Designing a helical minibinder for flagellar hook-associated protein 2

A phenylalanine, the only aromatic residue of the site, lay among leucine, methionine and proline on a helical surface bordered by charged side chains. It belonged to the target, the flagellar hook-associated protein 2 C-terminal domain-containing protein of a Nitrospirota bacterium. The binder was an 83-residue minibinder with two helices. All structures and effects on binding were computed from predicted interfaces, and none was measured.

Target sequence: MSLAQKLERLVRIVPGVAGYQDKETSRDTDKTIRLRLTTEIERFKRDLEGDKRQLMEKKDLFLLPALDGVASKLDKLGNLVKYAGRGYSGVFDTYKLDQKKLDQLYSFDLKLFDQLELLKIQVKRIRETQSDVAAFKRSIHEMDQLLDQVEQLFSTRQDILIKQ

Starting binder: DDEIEALEEELREMEAALEYFKRKLKRLKEKEREYKERKEDDPDIEKLEYQIREVEEAIKEVEKQIEEIKKEIAKEKKKAKKQ

In the starting model, the binder's first helix set E13 against target F62, M14 against target L61, and A17 against target P65. Binder Y20 and F21 lay over target P65 and D68, and binder K24 formed a salt bridge with D68. The second helix ran past target M56, K59 and L61. Every replacement below was made in the binder, and each candidate was built from and compared with the running best, initially the starting design.

1. Should the binder carry F21V, Y50A and K64I, its affinity was predicted to fall sharply. Binder F21 had rested on target L64, P65 and D68, whereas binder Y50 had no steady contact and binder K64 sat near the like-charged target K59. No reliable pose emerged. Valine may have been too short to cover the ring's patch, although the three replacements could not be separated.

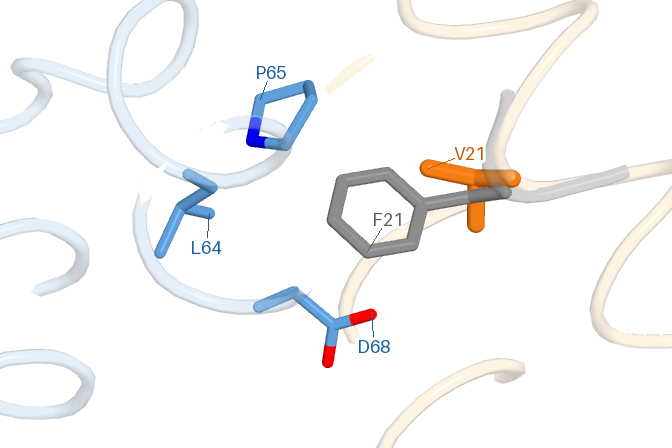
F21V is laid onto the earlier pose beside target L64, P65 and D68, with the old side chain gray, the new one orange and target residues blue. In every panel, a dashed line is a polar contact in that particular model; the discussion ignores those that don't recur across predictions.

2. In the event of E68Q, predicted affinity stayed about level. Neither glutamate nor glutamine at this second-helix position touched the target consistently. Elsewhere, binder Q65 gained a hydrogen bond to the backbone of target K59 and binder K24 lost one to target S72. The starting design was retained.

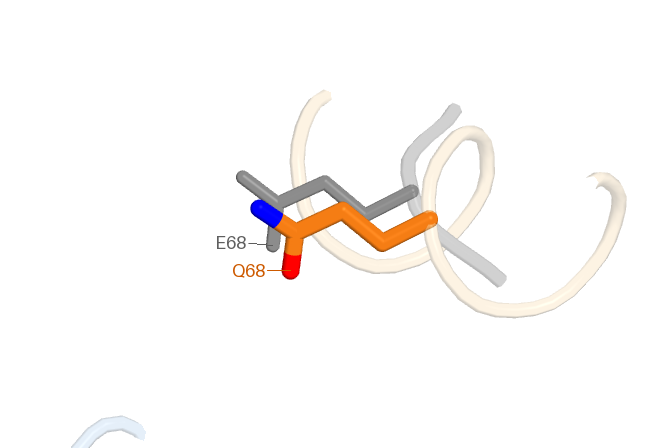
E68Q is shown, with no target residue close enough to draw.

3. Together, Y20R, K47R and Q51L pushed predicted binding far downward. Binder Y20 had lain against target P65 and D68 and hydrogen-bonded to the latter. Binder K47 had paired with target D75, which binder Q51 only grazed. The candidate could not be placed with confidence. Arginine could in principle pair with aspartate, but perhaps substituted poorly for a flat ring against proline.

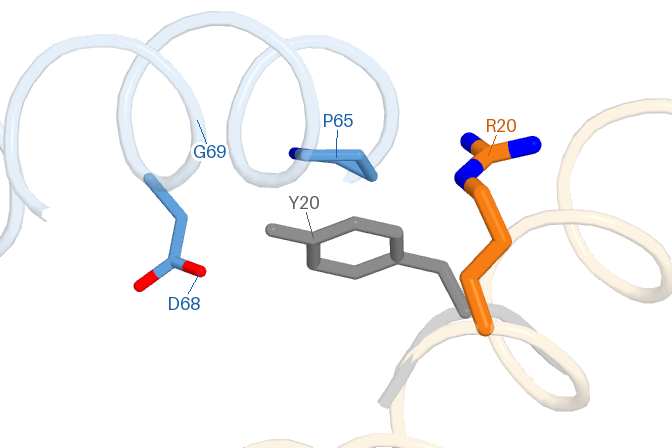
Y20R is laid onto the earlier pose beside target P65, D68 and G69.

4. The variant with E13D and A74K showed reduced binding in the prediction. Binder E13 had leaned on target F62, while binder A74 had no regular partner. Aspartate is shorter than glutamate and less favorable in a helix, which may have mattered, but without a dependable pose the cause remained open.

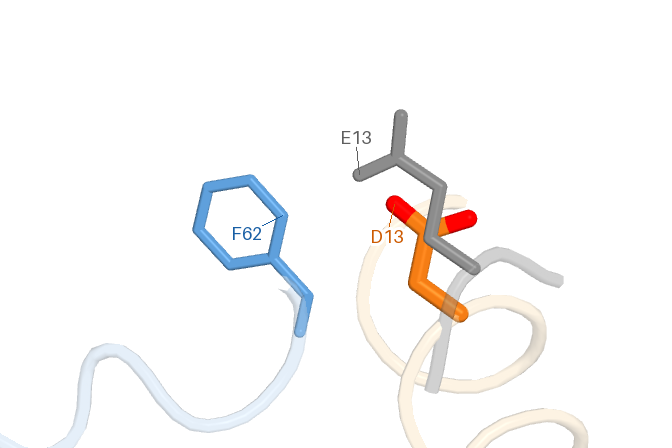
E13D is shown beside target F62.

5. With E10L, E13K and K47R, affinity was expected to rise. Binder E10 had made no lasting contact, but L10 packed against target F62. Binder K13 kept its predecessor's contact with that ring, and binder M14 now reached it too. Binder R47 only brushed target D75, losing the lysine's salt bridge but also its closeness to the positive target K45. A fuller nonpolar cover for F62 was a plausible explanation, though no replacement was tested alone. This candidate became the running best.

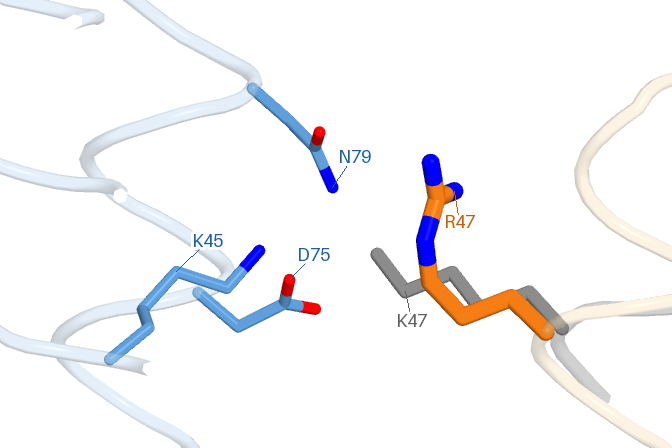
K47R is shown with target K45, D75 and N79.

6. In the event of A58I, the model anticipated an increase in affinity. Both alanine and isoleucine at this second-helix position touched target M56. The larger side chain probably buried more of the methionine, whose flexible, nonpolar chain suits a hydrophobic neighbor. As the sole change, A58I accounted for the gain, and it was carried forward.

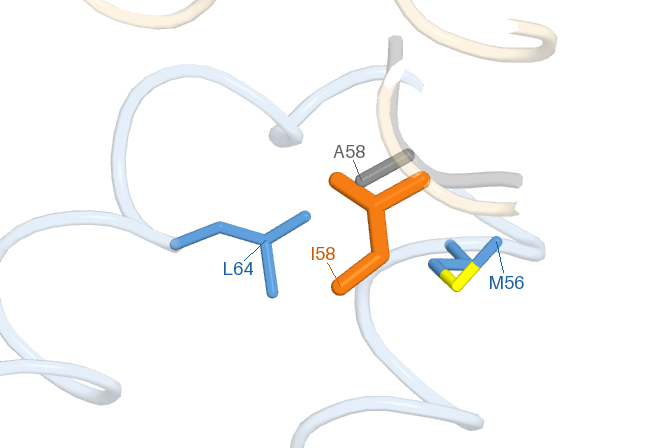
A58I is shown with target M56 and L64.

7. The combination of F21R, I58M and E61V drove predicted binding steeply downward. Binder I58 had contacted target M56, and binder E61 had contacted target M56 and L61. No trustworthy pose remained. Putting a charge where binder F21 had covered target L64 and P65 was a likely liability, but the second-helix replacements may also have contributed.

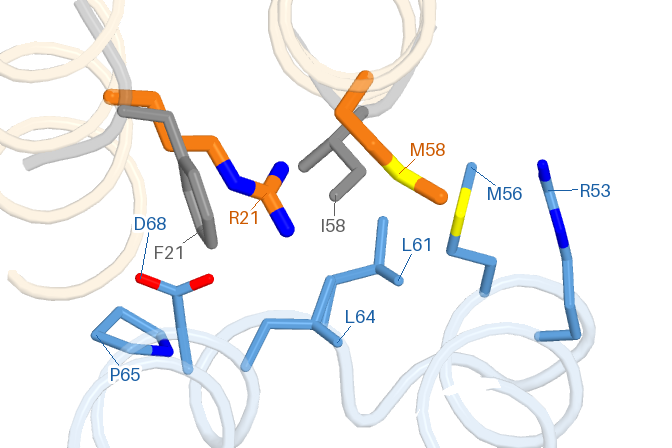
F21R and I58M are laid onto the earlier pose near target M56, L61, L64, P65 and D68.

8. The K13D variant showed essentially unchanged predicted binding. Aspartate scarcely reached target F62, on which the lysine had rested. Meanwhile, binder I58 gained contact with target L64, and binder E61 formed a salt bridge with target K59. Position 13 thus tolerated either charge in this background, perhaps because binder L10 and M14 already covered F62. The running best kept K13.

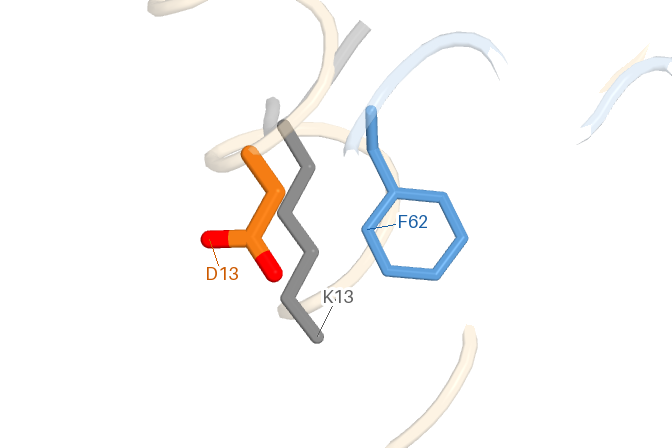
K13D is shown beside target F62.

9. Should the binder carry both Y20R and F21R, a large fall in affinity was predicted. The two rings had jointly covered target L64, P65 and D68, and without them the model found no convincing placement. The target's aspartate apparently could not compensate for putting two positive, flexible side chains over its nonpolar neighbors.

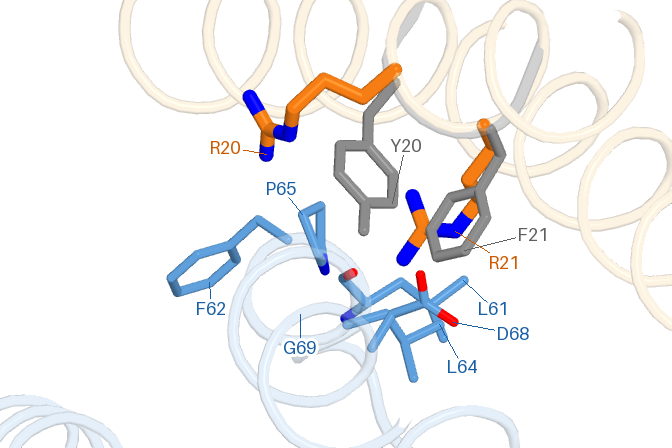
F21R and Y20R are laid onto the earlier pose near target L64, P65, D68 and G69.

10. With K13L, Y20Q and Q51R, computed affinity decreased greatly. Binder L13 still touched target F62. Binder Q20 kept contact with target P65 but lost the tyrosine's packing and hydrogen bond with target D68, and binder K24 stopped packing there too. Binder R51 formed a salt bridge with D68 and a hydrogen bond to target S72, yet approached the positive target K52. The new polar contacts seemingly failed to make up for the missing ring.

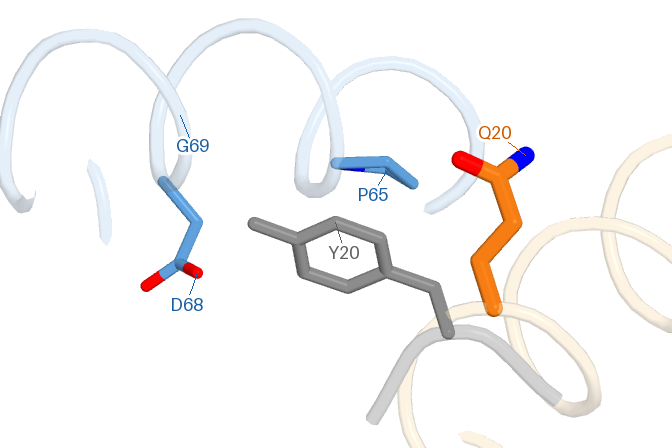
Y20Q is shown with target P65, D68 and G69.

11. Taken together, K13D, M14Q and F21M sent modelled binding far downward. No pose could be trusted. Because K13D alone had been neutral, suspicion fell on the other two replacements. Glutamine put a polar amide where binder M14 had met target L61 and F62, and methionine lacked the rigid face that binder F21 had presented to target L64 and P65.

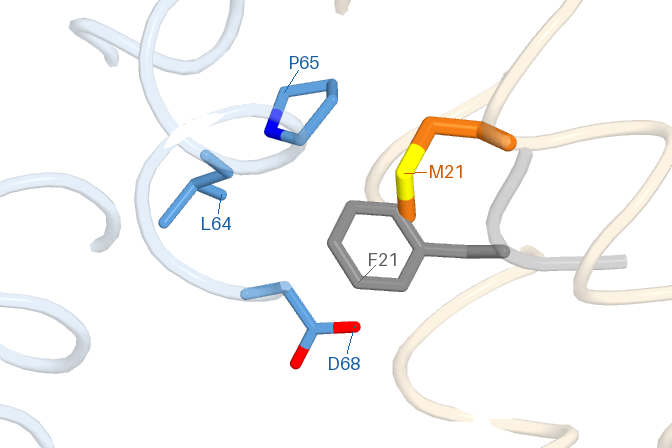
F21M is shown with target L64, P65 and D68.

12. The variant with K13D and F21N showed greatly reduced predicted binding. Binder N21 hydrogen-bonded to target K52 and D68 in place of the ring's packing, and the pose shifted. Binder L10 and M14 left target F62, binder D13 moved onto target P65, and binder Y20 slid from P65 to target S72 and D75. Given the neutral result for K13D, F21N was the probable cause, suggesting that the ring had held the helix in register.

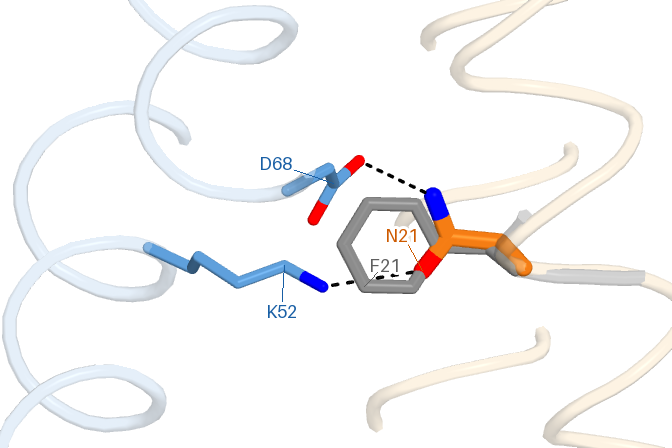
F21N is shown with target K52 and D68, with the old binder laid onto the new pose.

13. Should the binder carry F21L, D44I and E57Y, its affinity was expected to drop steeply. Binder D44, in a loop, had only skimmed target Y83, while binder E57 had lain against target M56. The placement became uncertain. Leucine's failure to preserve the pose hinted that hydrophobicity alone was insufficient at position 21, although the accompanying replacements clouded that inference.

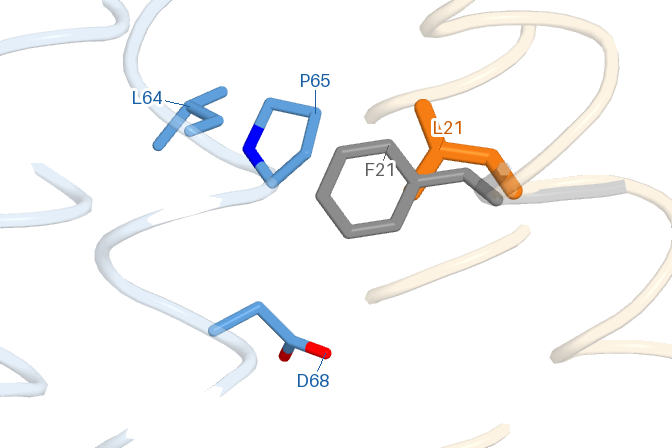
F21L is laid onto the earlier pose beside target L64, P65 and D68.

14. In the event of F21Y and V62I, predicted affinity increased. Binder Y21 preserved the ring's contacts with target L64, P65 and D68 and added a hydrogen bond to the backbone of L64. Binder I62, one carbon larger than valine, stayed against target L61. Binder E61 exchanged its contact with L61 for a salt bridge to target K59. Either replacement could have helped, and both entered the running best.

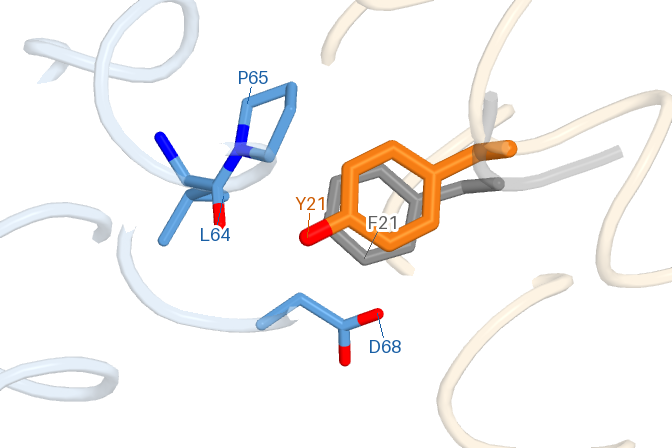
F21Y is shown with target L64, P65 and D68.

15. The pair E9Q and M14Q pushed computed binding sharply downward. Binder position 9 had no steady partner before or after. Binder M14 had packed against target L61 and F62, whereas Q14 made only glancing contact with them and with target K59. The loss most likely arose at position 14, where an amide was a poor match for two hydrophobic side chains.

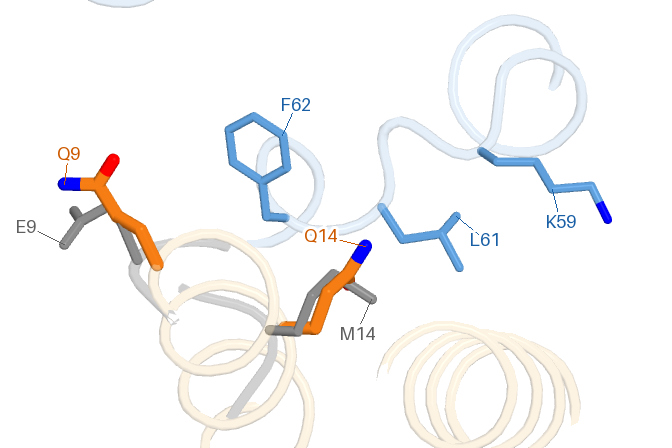
M14Q and E9Q are shown with target K59, L61 and F62.

16. The K81G variant showed about the same predicted binding. Neither lysine nor glycine engaged the target from this position near the binder's C terminus, where glycine's tendency to loosen helices probably mattered little. The running best stood.

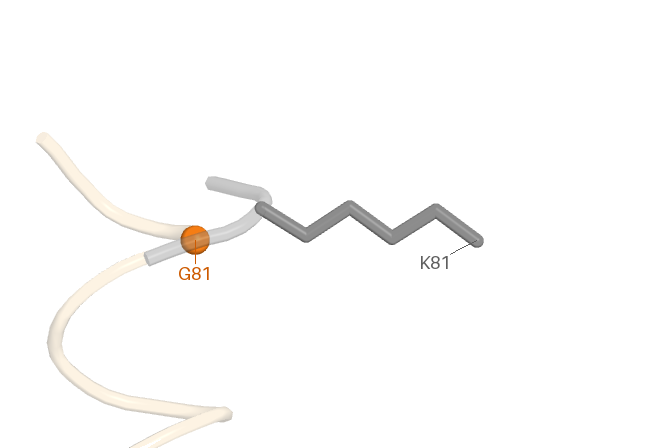
K81G is shown, with no target residue near enough to draw.

17. Should the binder carry V55S, E68Q and K81G, its affinity was predicted to hold steady. None of these positions contacted the target consistently, before or after. Binder E54 gained packing with target K52, and binder E61 took the place of binder Q65 against target L61, with no evident net effect. These replacements were not kept.

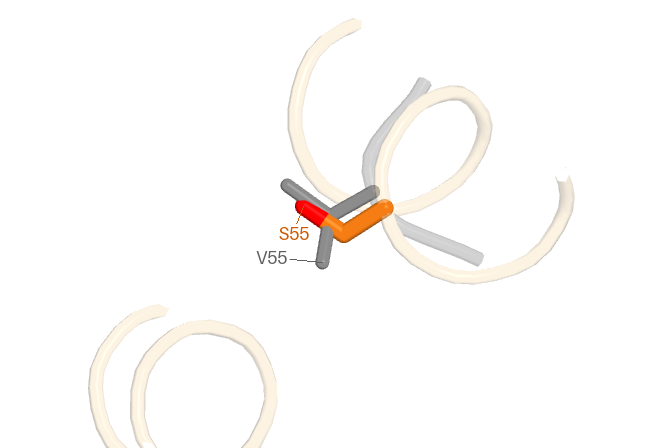
V55S is shown, with no target residue close enough to draw.

The best design overall was candidate 14, which carried E10L, E13K, F21Y, K47R, A58I and V62I. Its interface was modelled with confidence, and its predicted binding was far better than that of the starting design.

Final binder: DDEIEALEELLRKMEAALEYYKRKLKRLKEKEREYKERKEDDPDIERLEYQIREVEEIIKEIEKQIEEIKKEIAKEKKKAKKQ

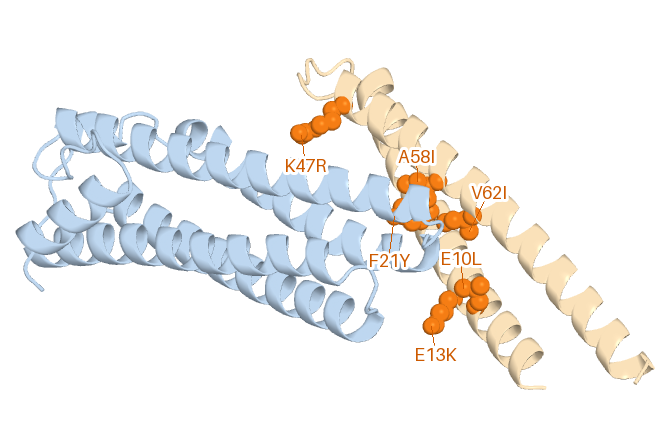
The whole final complex is shown with the target pale blue, the binder pale orange and the side chains that differ from the start as orange spheres.

For this target, the predictions favored aromatic rings at binder positions 20 and 21, covering target L64, P65 and D68. Tyrosine suited both, adding hydrogen bonds to the packing. They also favored nonpolar side chains on the neighboring surface: binder L10 and M14 around target F62, binder M14 and I62 on target L61, and binder I58 on target M56, the only gain traced to a single replacement. Salt bridges bordered this core in the final model, joining binder K24, R47, E54 and E61 to target D68, D75, K52 and K59, respectively, though their individual worth was untested. Binder position 13 accepted either charge once L10 was present, and the changes at binder positions 55, 68 and 81 made little difference. The predictions argued against a polar amide at binder position 14 and against giving up either ring, since every candidate lacking one was expected to bind far more weakly.